Q: What are the target and the starting design?

A: The target is an archaeal S-methyl-5-thioribose-1-phosphate isomerase, or part of it: MQATRPTAHDLFYALRYMEESMEEGVDVVSAAEKYAEGIIDKCRRIGEHGEKLISDGSRVLTHCNAGALATIDYGTALAPLRVAHREGKRVFVYADETRPRMQGSLTVWELKEEGMECVLIADNAAGYLMKRGEVDLVIVGADRIARNGDVANKIGTYEKAVVAKENNIPFYVAAPVSTFDLSIETGEEIVIEERSEVELKEKNGCRLLPEWVKVRNPAFDVTPARYITGYITEDGIKRSL

The starting design is a three-helix minibinder: RSRAELIAAVFIGELIAFAESRRYRTEVGRREYREAVRELRELARENGAEEEFERLLREAEERLRRR

The two are predicted to dock like this:
Amino acid sequence: MQATRPTAHDLFYALRYMEESMEEGVDVVSAAEKYAEGIIDKCRRIGEHGEKLISDGSRVLTHCNAGALATIDYGTALAPLRVAHREGKRVFVYADETRPRMQGSLTVWELKEEGMECVLIADNAAGYLMKRGEVDLVIVGADRIARNGDVANKIGTYEKAVVAKENNIPFYVAAPVSTFDLSIETGEEIVIEERSEVELKEKNGCRLLPEWVKVRNPAFDVTPARYITGYITEDGIKRSL
Amino acid sequence: RSRAELIAAVFIGELIAFAESRRYRTEVGRREYREAVRELRELARENGAEEEFERLLREAEERLRRR
Repeated sequence: MQATRPTAHDLFYALRYMEESMEEGVDVVSAAEKYAEGIIDKCRRIGEHGEKLISDGSRVLTHCNAGALATIDYGTALAPLRVAHREGKRVFVYADETRPRMQGSLTVWELKEEGMECVLIADNAAGYLMKRGEVDLVIVGADRIARNGDVANKIGTYEKAVVAKENNIPFYVAAPVSTFDLSIETGEEIVIEERSEVELKEKNGCRLLPEWVKVRNPAFDVTPARYITGYITEDGIKRSL
Repeated sequence: RSRAELIAAVFIGELIAFAESRRYRTEVGRREYREAVRELRELARENGAEEEFERLLREAEERLRRR
């Protein structure tokens, strides 16, 4: 499986942090360790704030919470669930498989390690479950958030938001403050990367489709702010921007 | 410090955070870690930071093994 790369915004923010740390005379690996500690602390605080949104017995849907460079993303969206679980709440999780990269399998393994109830679903089964009243809350991460609150996240996030709103299901985005890019006004300014067609044409190293099949593989989509109930950050929950 | 060293430090910090996560406790998560290393190595090379990345990776992994 291919790990996600940091976005240009995320890298720029991290480089500024790292530069400030090295100016204080900290050796390079110690600076990297401190950066990692900061990521972990932010995820913890996001979890503490977001836990308040989760009632005992809640059935929560997640989408794309895994990736090496997105430990904040995977830790941010799952952090409220982990805190609620540790506080003694019964939390049941529907995890999208998250085609084409299949990050949902990692989510299932992580939640099982915590002792949480989780089932994997096909991405397009999420709407079926929402319409049937089987989902109480949606929590996802973000790769970038524009000034107006538009969210760029893994492809399929927009679909979840639209169906959630249609079915009166709260839709929350968990992200650190650093994910907010105040230099852009709307999500229309976010460039969406196309990834390799191999991700759709192959599975487990086996070619499923001939070379002549044409493919579009946008890695992310943009969810307009009007579909988002609120933003869970390390500083608290924001209902509007 | 050079821009290459800053880039490498960020990438290594991301890997350290991954290695300390619960997903790293699973075989699937460790496979994701190895893939992340591969992708970050390529990104480091694209940014002229591959040598710094390899050096810091080795040192960071040694520190993680001691914990």

Its first helix lies along target Leu15, Met18, Ala32, Tyr35 and Ala36. The following loop and second helix reach target Leu106, Trp109 and Glu110, while the third meets target Val29 and Glu33. Every structure and binding outcome here is computed by a prediction model, not measured.

Q: What does R3Y/G13Q/E39V/E46L do? Binder Arg3 grazes target Leu15, Gly13 target Ala32, Tyr35 and Ala36, and Glu39 target Arg101; Glu46 has no steady partner.

A: It ranks far worse, and the model cannot place it confidently. Glutamine may crowd the spot where glycine lets the helices approach, though no swap is isolated.

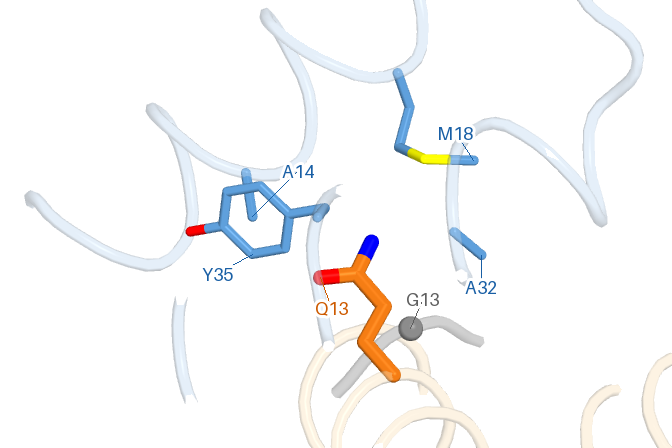
G13Q near target Met18, Ala32 and Tyr35, with old side chains gray, new ones orange and target residues blue. These views use one predicted model apiece and draw its polar contacts as dashes; the text counts only contacts that most of the models share.

Q: And L6I/F11S/I12M/V28A? Binder Leu6 touches target Met18, Glu19 and Met22, Phe11 skims target Leu11, Ile12 meets target Ala32, and Val28 target Leu106 and Trp109.

A: This scores far below the start. Binder Ile6 trades target Met22 for Leu15, Ser11 makes no lasting contact, Met12 keeps its partner, and Ala28 loses target Trp109. Thinner hydrophobic packing is a plausible cause.

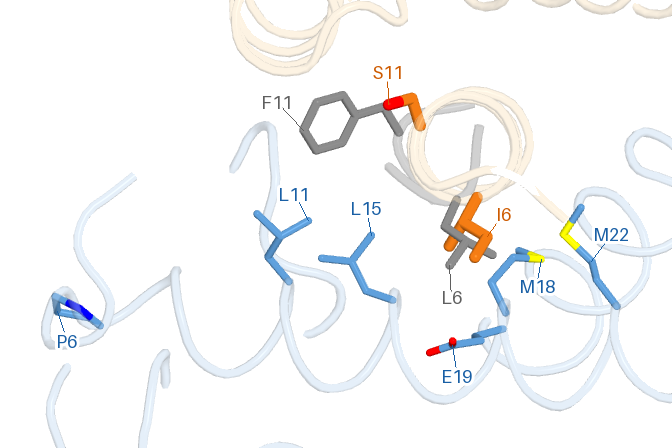
L6I/F11S beside target Leu11, Leu15, Met18 and Met22.

Q: What about R1H/A4P/E5L/V28M? Binder Arg1 rests on target Met22 and Val28, Ala4 is free, Glu5 brushes target Val28, and binder Val28 meets target Leu106 and Trp109.

A: It ranks better and becomes the working design. Binder His1 keeps target Met22, Pro4 stays free, Leu5 settles against target Val28, and Met28 holds target Trp109. Leucine probably suits that greasy patch better than glutamate.

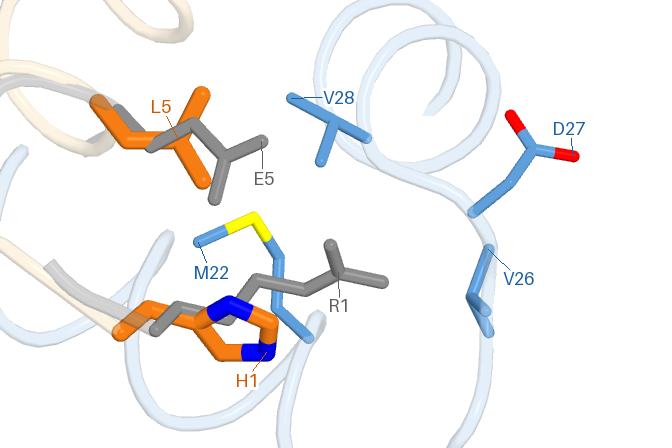
R1H/E5L near target Met22 and Val28.

Q: How does L15S/I16A/A17R/E39Q fare? Binder Leu15 has no target partner, Ile16 covers target Ala32, Glu33 and Ala36, Ala17 meets target Ala36, Ile39 and Tyr74, and Glu39 pairs with target Arg101.

A: Far behind in the prediction, with no reliable placement. Losing isoleucine's bulk while forcing arginine into a snug, nonpolar site could explain it.

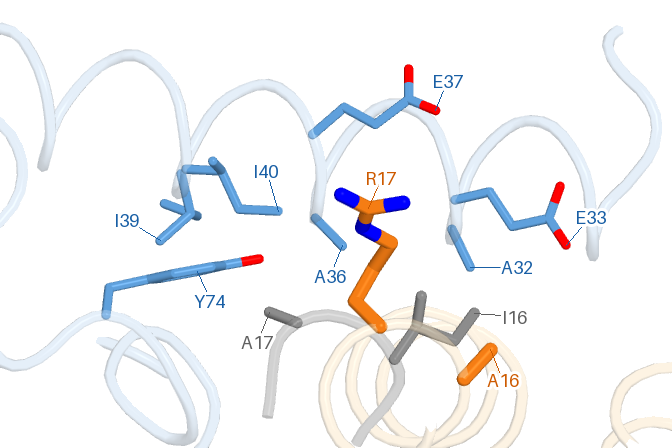
A17R/I16A facing target Ala32, Ala36, Ile39 and Tyr74.

Q: Take A36L/E39D/L43R/R63F. Binder Ala36 is free, Glu39 pairs with target Arg101, and Leu43 touches target Met1 and Arg5. Binder Arg63 forms salt bridges with target Asp27 and Glu33 and hydrogen-bonds to target Ser30.

A: It is predicted to bind far worse. Binder Leu36 and Arg43 only graze the target, Asp39 loses its pairing, and Phe63 merely leans on target Glu33. The missing salt bridges probably contribute.

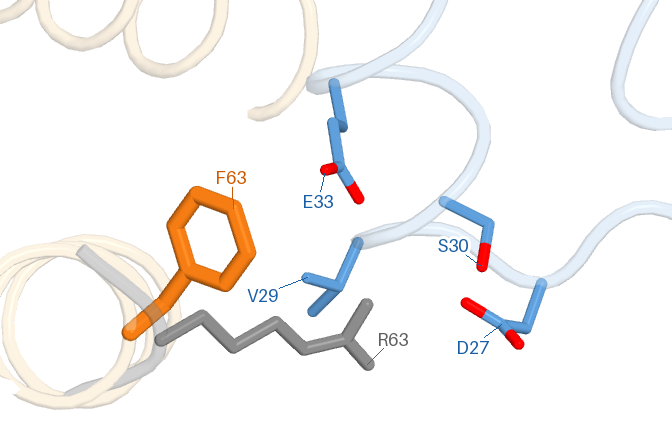
R63F beside target Asp27, Ser30 and Glu33.

Q: And A17E/E46Y/A60M/R63A? Binder Ala17 sits by target Ala36, Ile39 and Tyr74, Glu46 pairs with target Arg5, Ala60 skims target Val29, and Arg63 bridges target Asp27 and Glu33.

A: It ranks far worse. Binder Glu17 puts charge against target Ala36, Ile39 and Ile40, Tyr46 trades its salt bridge for contact with target Ala3, and Met60 and Ala63 hold nothing. Misplaced charge and lost pairings may both hurt.

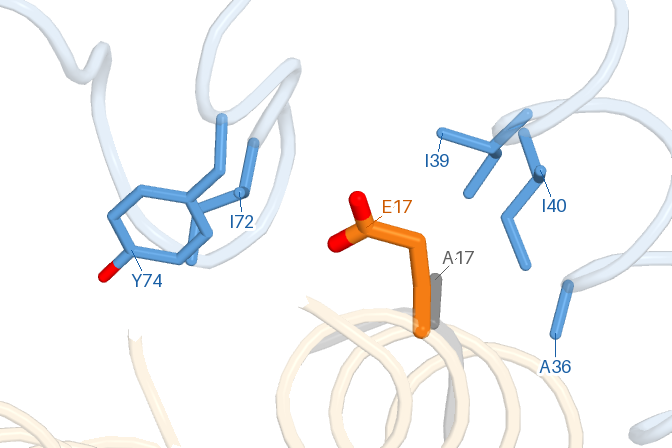
A17E among target Ala36, Ile39, Ile40 and Tyr74.

Q: What happens with A9K/F11L/E14M/A60G? Binder Ala9 touches target Met18; lighter contacts join Phe11 to target Pro6, Glu14 to target Tyr35 and Leu69, and Ala60 to target Val29.

A: The result scores far below the working design, its position uncertain. Lysine may not fit alanine's space, and glycine may loosen the third helix.

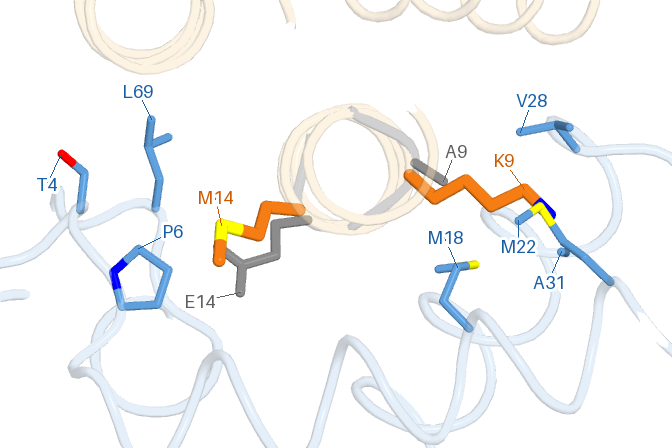
E14M/A9K laid onto the earlier design's pose, near target Met18, Val28 and Leu69.

Q: How about L40M/L56I/R63E/R67Y? Binder Leu40 brushes target Leu69, Leu56 touches target Val28, Arg63 pairs with target Asp27 and Glu33, and Arg67 also with target Glu33.

A: It comes out behind in the prediction. Binder Met40 reaches target Ile72 and Ile56 keeps its partner, but Tyr67 disengages and Glu63 faces target Glu33. Repulsion replacing attraction is the likely cost.

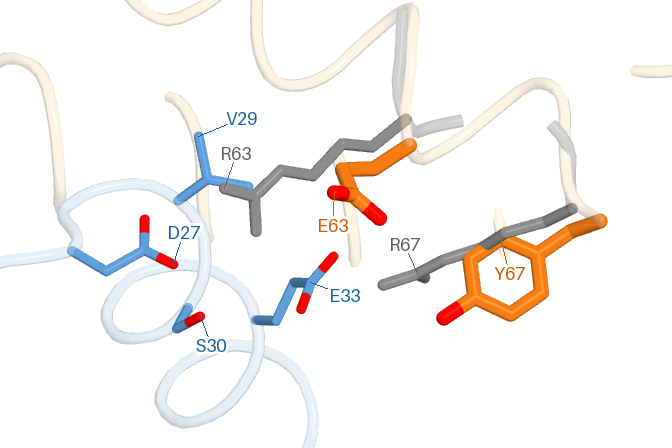
R63E/R67Y near target Asp27, Ser30 and Glu33.

Q: And A9G/R23A/E27P/L56A? Binder Ala9 touches target Met18, Glu27 is free, and Leu56 meets target Val28. Binder Arg23 bonds to target Glu110 and the Tyr74 backbone, close to target Arg82.

A: This ranks better and is now the working design. Binder Pro27 gains target Trp109, Ala23 still touches target Leu106 and Glu110, and Gly9 and Ala56 make light contact. Proline against an aromatic ring, and relief from target Arg82's like charge, may outweigh the lost bonds.

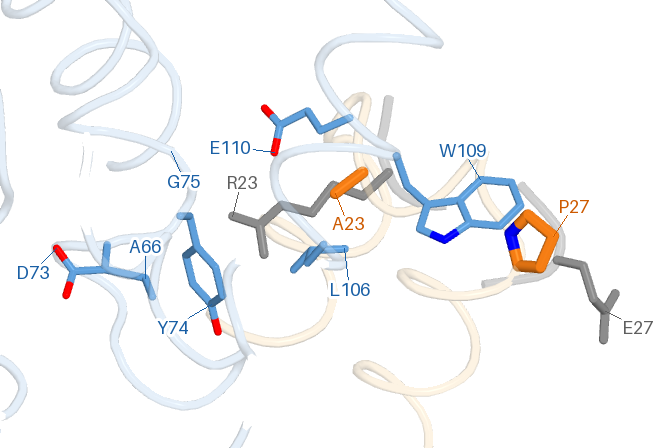
R23A/E27P beside target Tyr74, Leu106, Trp109 and Glu110.

Q: What of I7S/E42H/E46T/A56Q? Binder Ile7 rests on target Leu15, Glu42 is free, Glu46 pairs with target Arg5, and Ala56 grazes target Val28 and Val29.

A: It scores far below the working design. Binder Ser7 hardly reaches target Leu15, His42 and Thr46 have no partners, and Gln56 presses on both valines. Polar groups probably suit these hydrophobic spots poorly, and a salt bridge is gone.

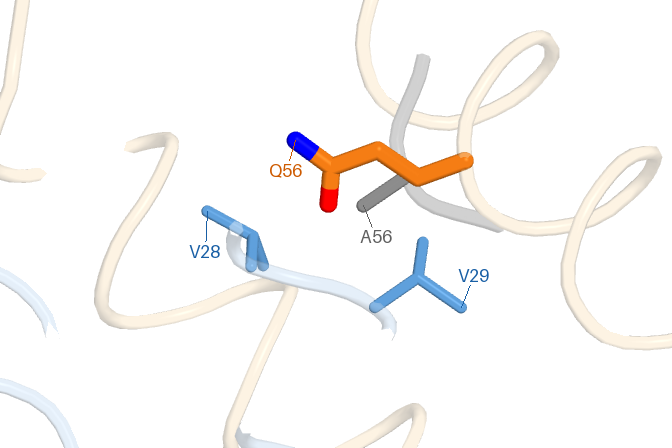
A56Q facing target Val28 and Val29.

Q: Consider R22E/A23D/L40S/L43V. Binder Arg22 pairs with target Glu114, Ala23 touches target Leu106 and Glu110, Leu40 skims target Leu69, and Leu43 meets target Pro6.

A: It is predicted to bind worse. Binder Glu22 pairs with target Arg82 but nears target Glu110, Asp23 lets go, and Pro27 loses target Trp109. Binder Ser40 and Val43 lie by target Leu69. An acidic loop likely sits badly beside the target's glutamates.

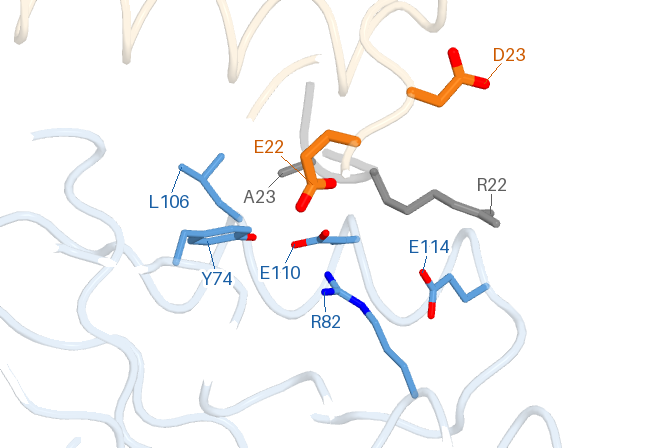
R22E/A23D near target Arg82, Glu110 and Glu114.

Q: And F18M/E20K/P27K/R67M? Binder Phe18 touches target Ala68 and Tyr74, Glu20 target Ile40, and Pro27 target Trp109; Arg67 is now unpaired.

A: It ranks about level, so the working design stays. Binder Lys20 gains a salt bridge with target Glu37, Met18 only brushes target Ala68, and Lys27 and Met67 are free. The new pairing may offset the lost packing.

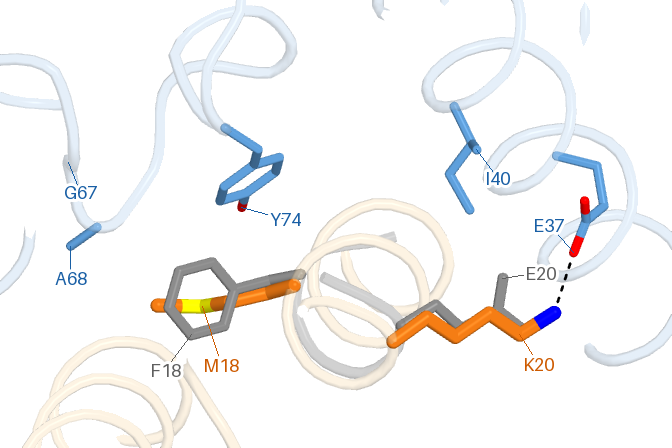
F18M/E20K near target Glu37, Ile40, Ala68 and Tyr74.

Q: What does E14K/R22Q/E39K/L43R do? Binder Glu14 meets target Tyr35, Thr71 and Tyr74, Arg22 pairs with target Glu114, Glu39 touches target Gln2 and Leu69, and Leu43 target Pro6.

A: The prediction is essentially unchanged, and nothing is carried forward. Binder Lys14 finds target Ile72, Gln22 hydrogen-bonds to target Glu114, Lys39 nears target Arg101, and Arg43 grazes target Pro6. These positions seem tolerant, despite the like charges.

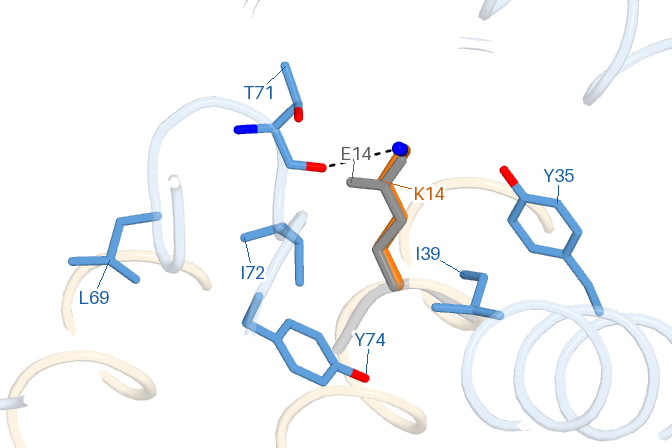
E14K among target Tyr35, Thr71, Ile72 and Tyr74.

Q: How does R3L/G29R/A56E/E59F fare? Binder Arg3 brushes target Leu15, Gly29 target Leu106, and Ala56 target Val28 and Val29; Glu59 rests on target Val29.

A: It ranks far worse, without a trustworthy placement. Large charged side chains may not fit where glycine and alanine face hydrophobic residues.

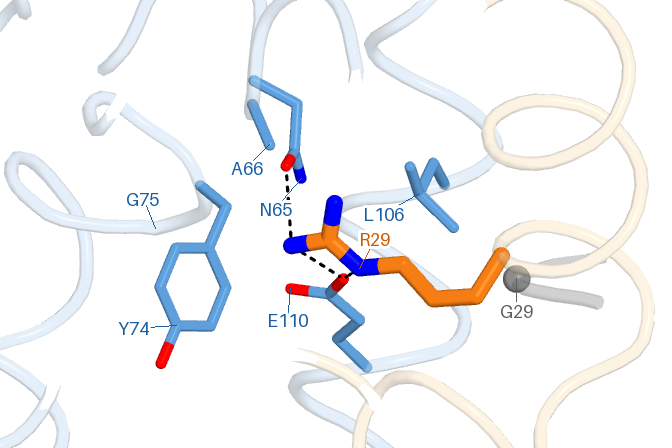
G29R near target Tyr74, Leu106 and Glu110.

Q: And L6Y/G9K/P27V/E46A? Binder Leu6 touches target Met18 and Glu19, Gly9 skims target Met18, Val28 and Ala32, Pro27 meets target Trp109, and Glu46 pairs with target Arg5.

A: This falls far behind in the prediction, and no dependable pose emerges. Tyrosine and lysine could push the first helix off the target.

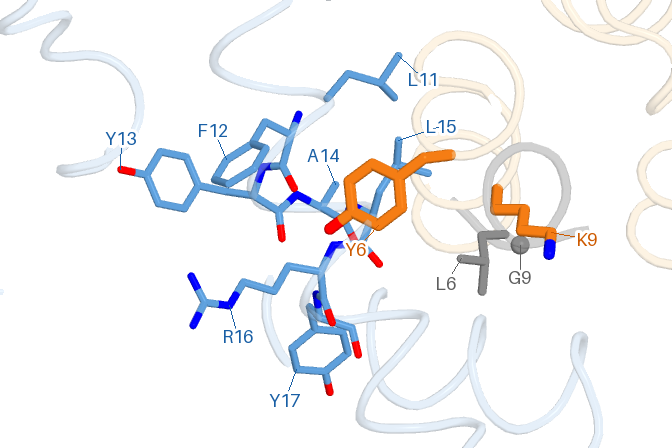
L6Y/G9K laid onto the earlier design's pose, near target Leu11, Ala14 and Leu15.

Q: What about H1L/G13V/M28A/R63Y? Binder His1 hydrogen-bonds to the target Met22 backbone, Gly13 grazes target Tyr35 and Ala36, Met28 covers target Ser105, Leu106 and Trp109, and Arg63 bridges target Asp27 and Glu33.

A: It scores far below the working design and cannot be placed with confidence. Crowding at binder position 13, lost packing and lost polar bonds are all candidates.

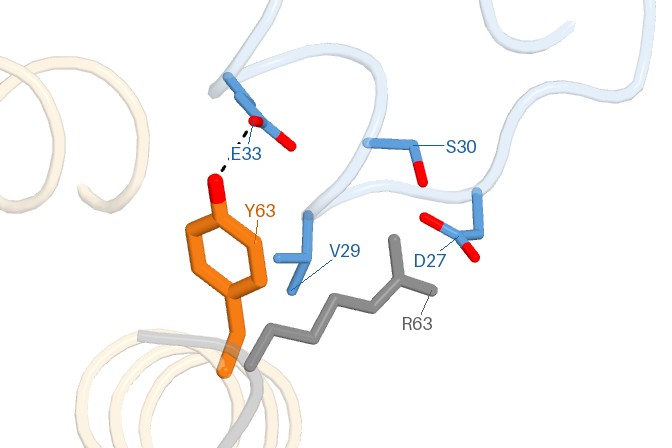
R63Y beside target Asp27, Ser30 and Glu33.

Q: Take H1I/L6Y/E14K/E59I. Binder His1 holds target Met22, Leu6 target Met18 and Glu19, Glu14 target Tyr35, Thr71 and Tyr74, and Glu59 target Val29.

A: It is predicted to bind far worse. Binder Ile1 and Tyr6 lose contact, Lys14 only skims target Tyr35 and Ala68, and Ile59 keeps its partner. Binder Arg63 loses target Asp27 and Ser30. Since E14K appeared in a level design, the detached N-terminal end is the likelier cause.

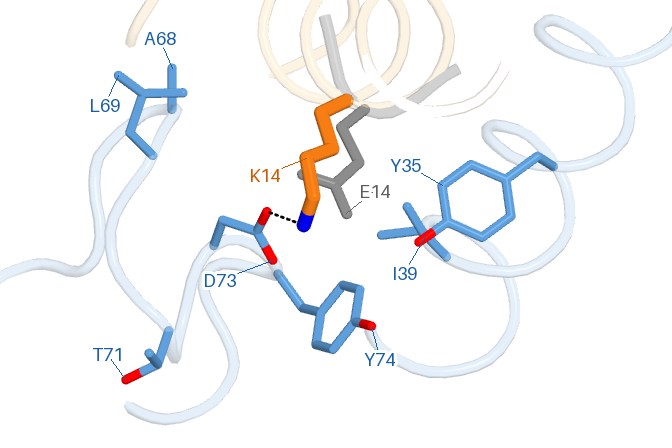
E14K near target Tyr35, Ala68 and Tyr74.

Q: And L5I/E14F/A23T/M28Q? Binder Leu5 touches target Met22 and Val28, Glu14 target Tyr35, Thr71 and Tyr74, Ala23 target Leu106 and Glu110, and Met28 target Ser105, Leu106 and Trp109.

A: It ranks worse. Binder Ile5 keeps its partners, Phe14 nestles among target Tyr35, Ile39, Leu69 and Ile72, Thr23 hydrogen-bonds to target Glu110, and Gln28 loses target Ser105. These contacts do not clearly explain the drop.

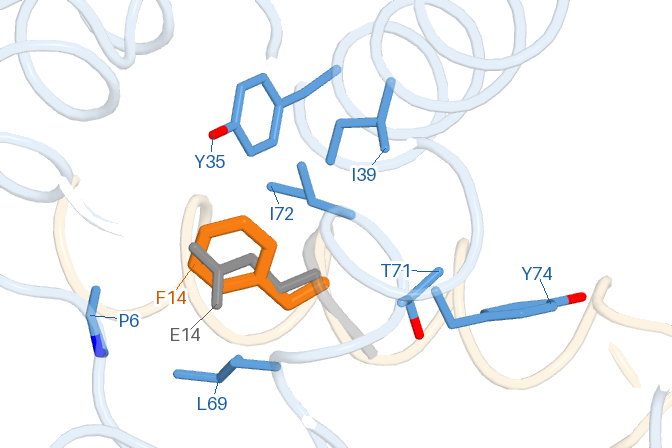
E14F among target Tyr35, Ile39, Leu69 and Ile72.

Q: Which design is best overall?

A: The one combining R1H/A4P/E5L/V28M with A9G/R23A/E27P/L56A, which ranks better than the start and has a confidently predicted interface: HSRPLLIAGVFIGELIAFAESRAYRTPMGRREYREAVRELRELARENGAEEEFERALREAEERLRRR

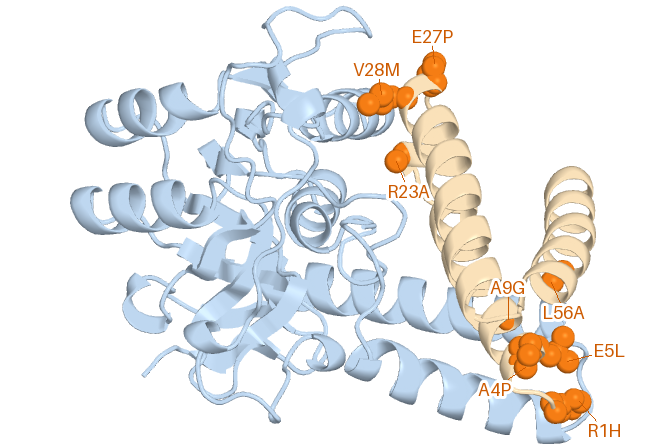
The final complex, with the target pale blue, the binder pale orange and changed side chains as orange spheres.

Q: What does this target want from a binder?

A: Swaps came in groups, so each position's role is inferred. The predictions favor hydrophobic side chains at binder positions 5, 6, 7, 10, 12 and 16, against the target helices bearing Leu15, Met18, Met22, Val28 and Ala32. Between them, binder positions 9, 13 and 17 appear to need glycine or alanine.

Around target Leu106 and Trp109, they favor binder Ala23, Met28 and Gly29, with Pro27 apparently replaceable. Binder Arg63 suits target Asp27, Ser30 and Glu33, and every design replacing it ranks worse. Binder Glu46 opposite target Arg5 also looks worth keeping.

They disfavor bulk or charge at the small positions, tyrosine at binder position 6, large polar residues at 56, and acids facing target Glu33 or Glu110.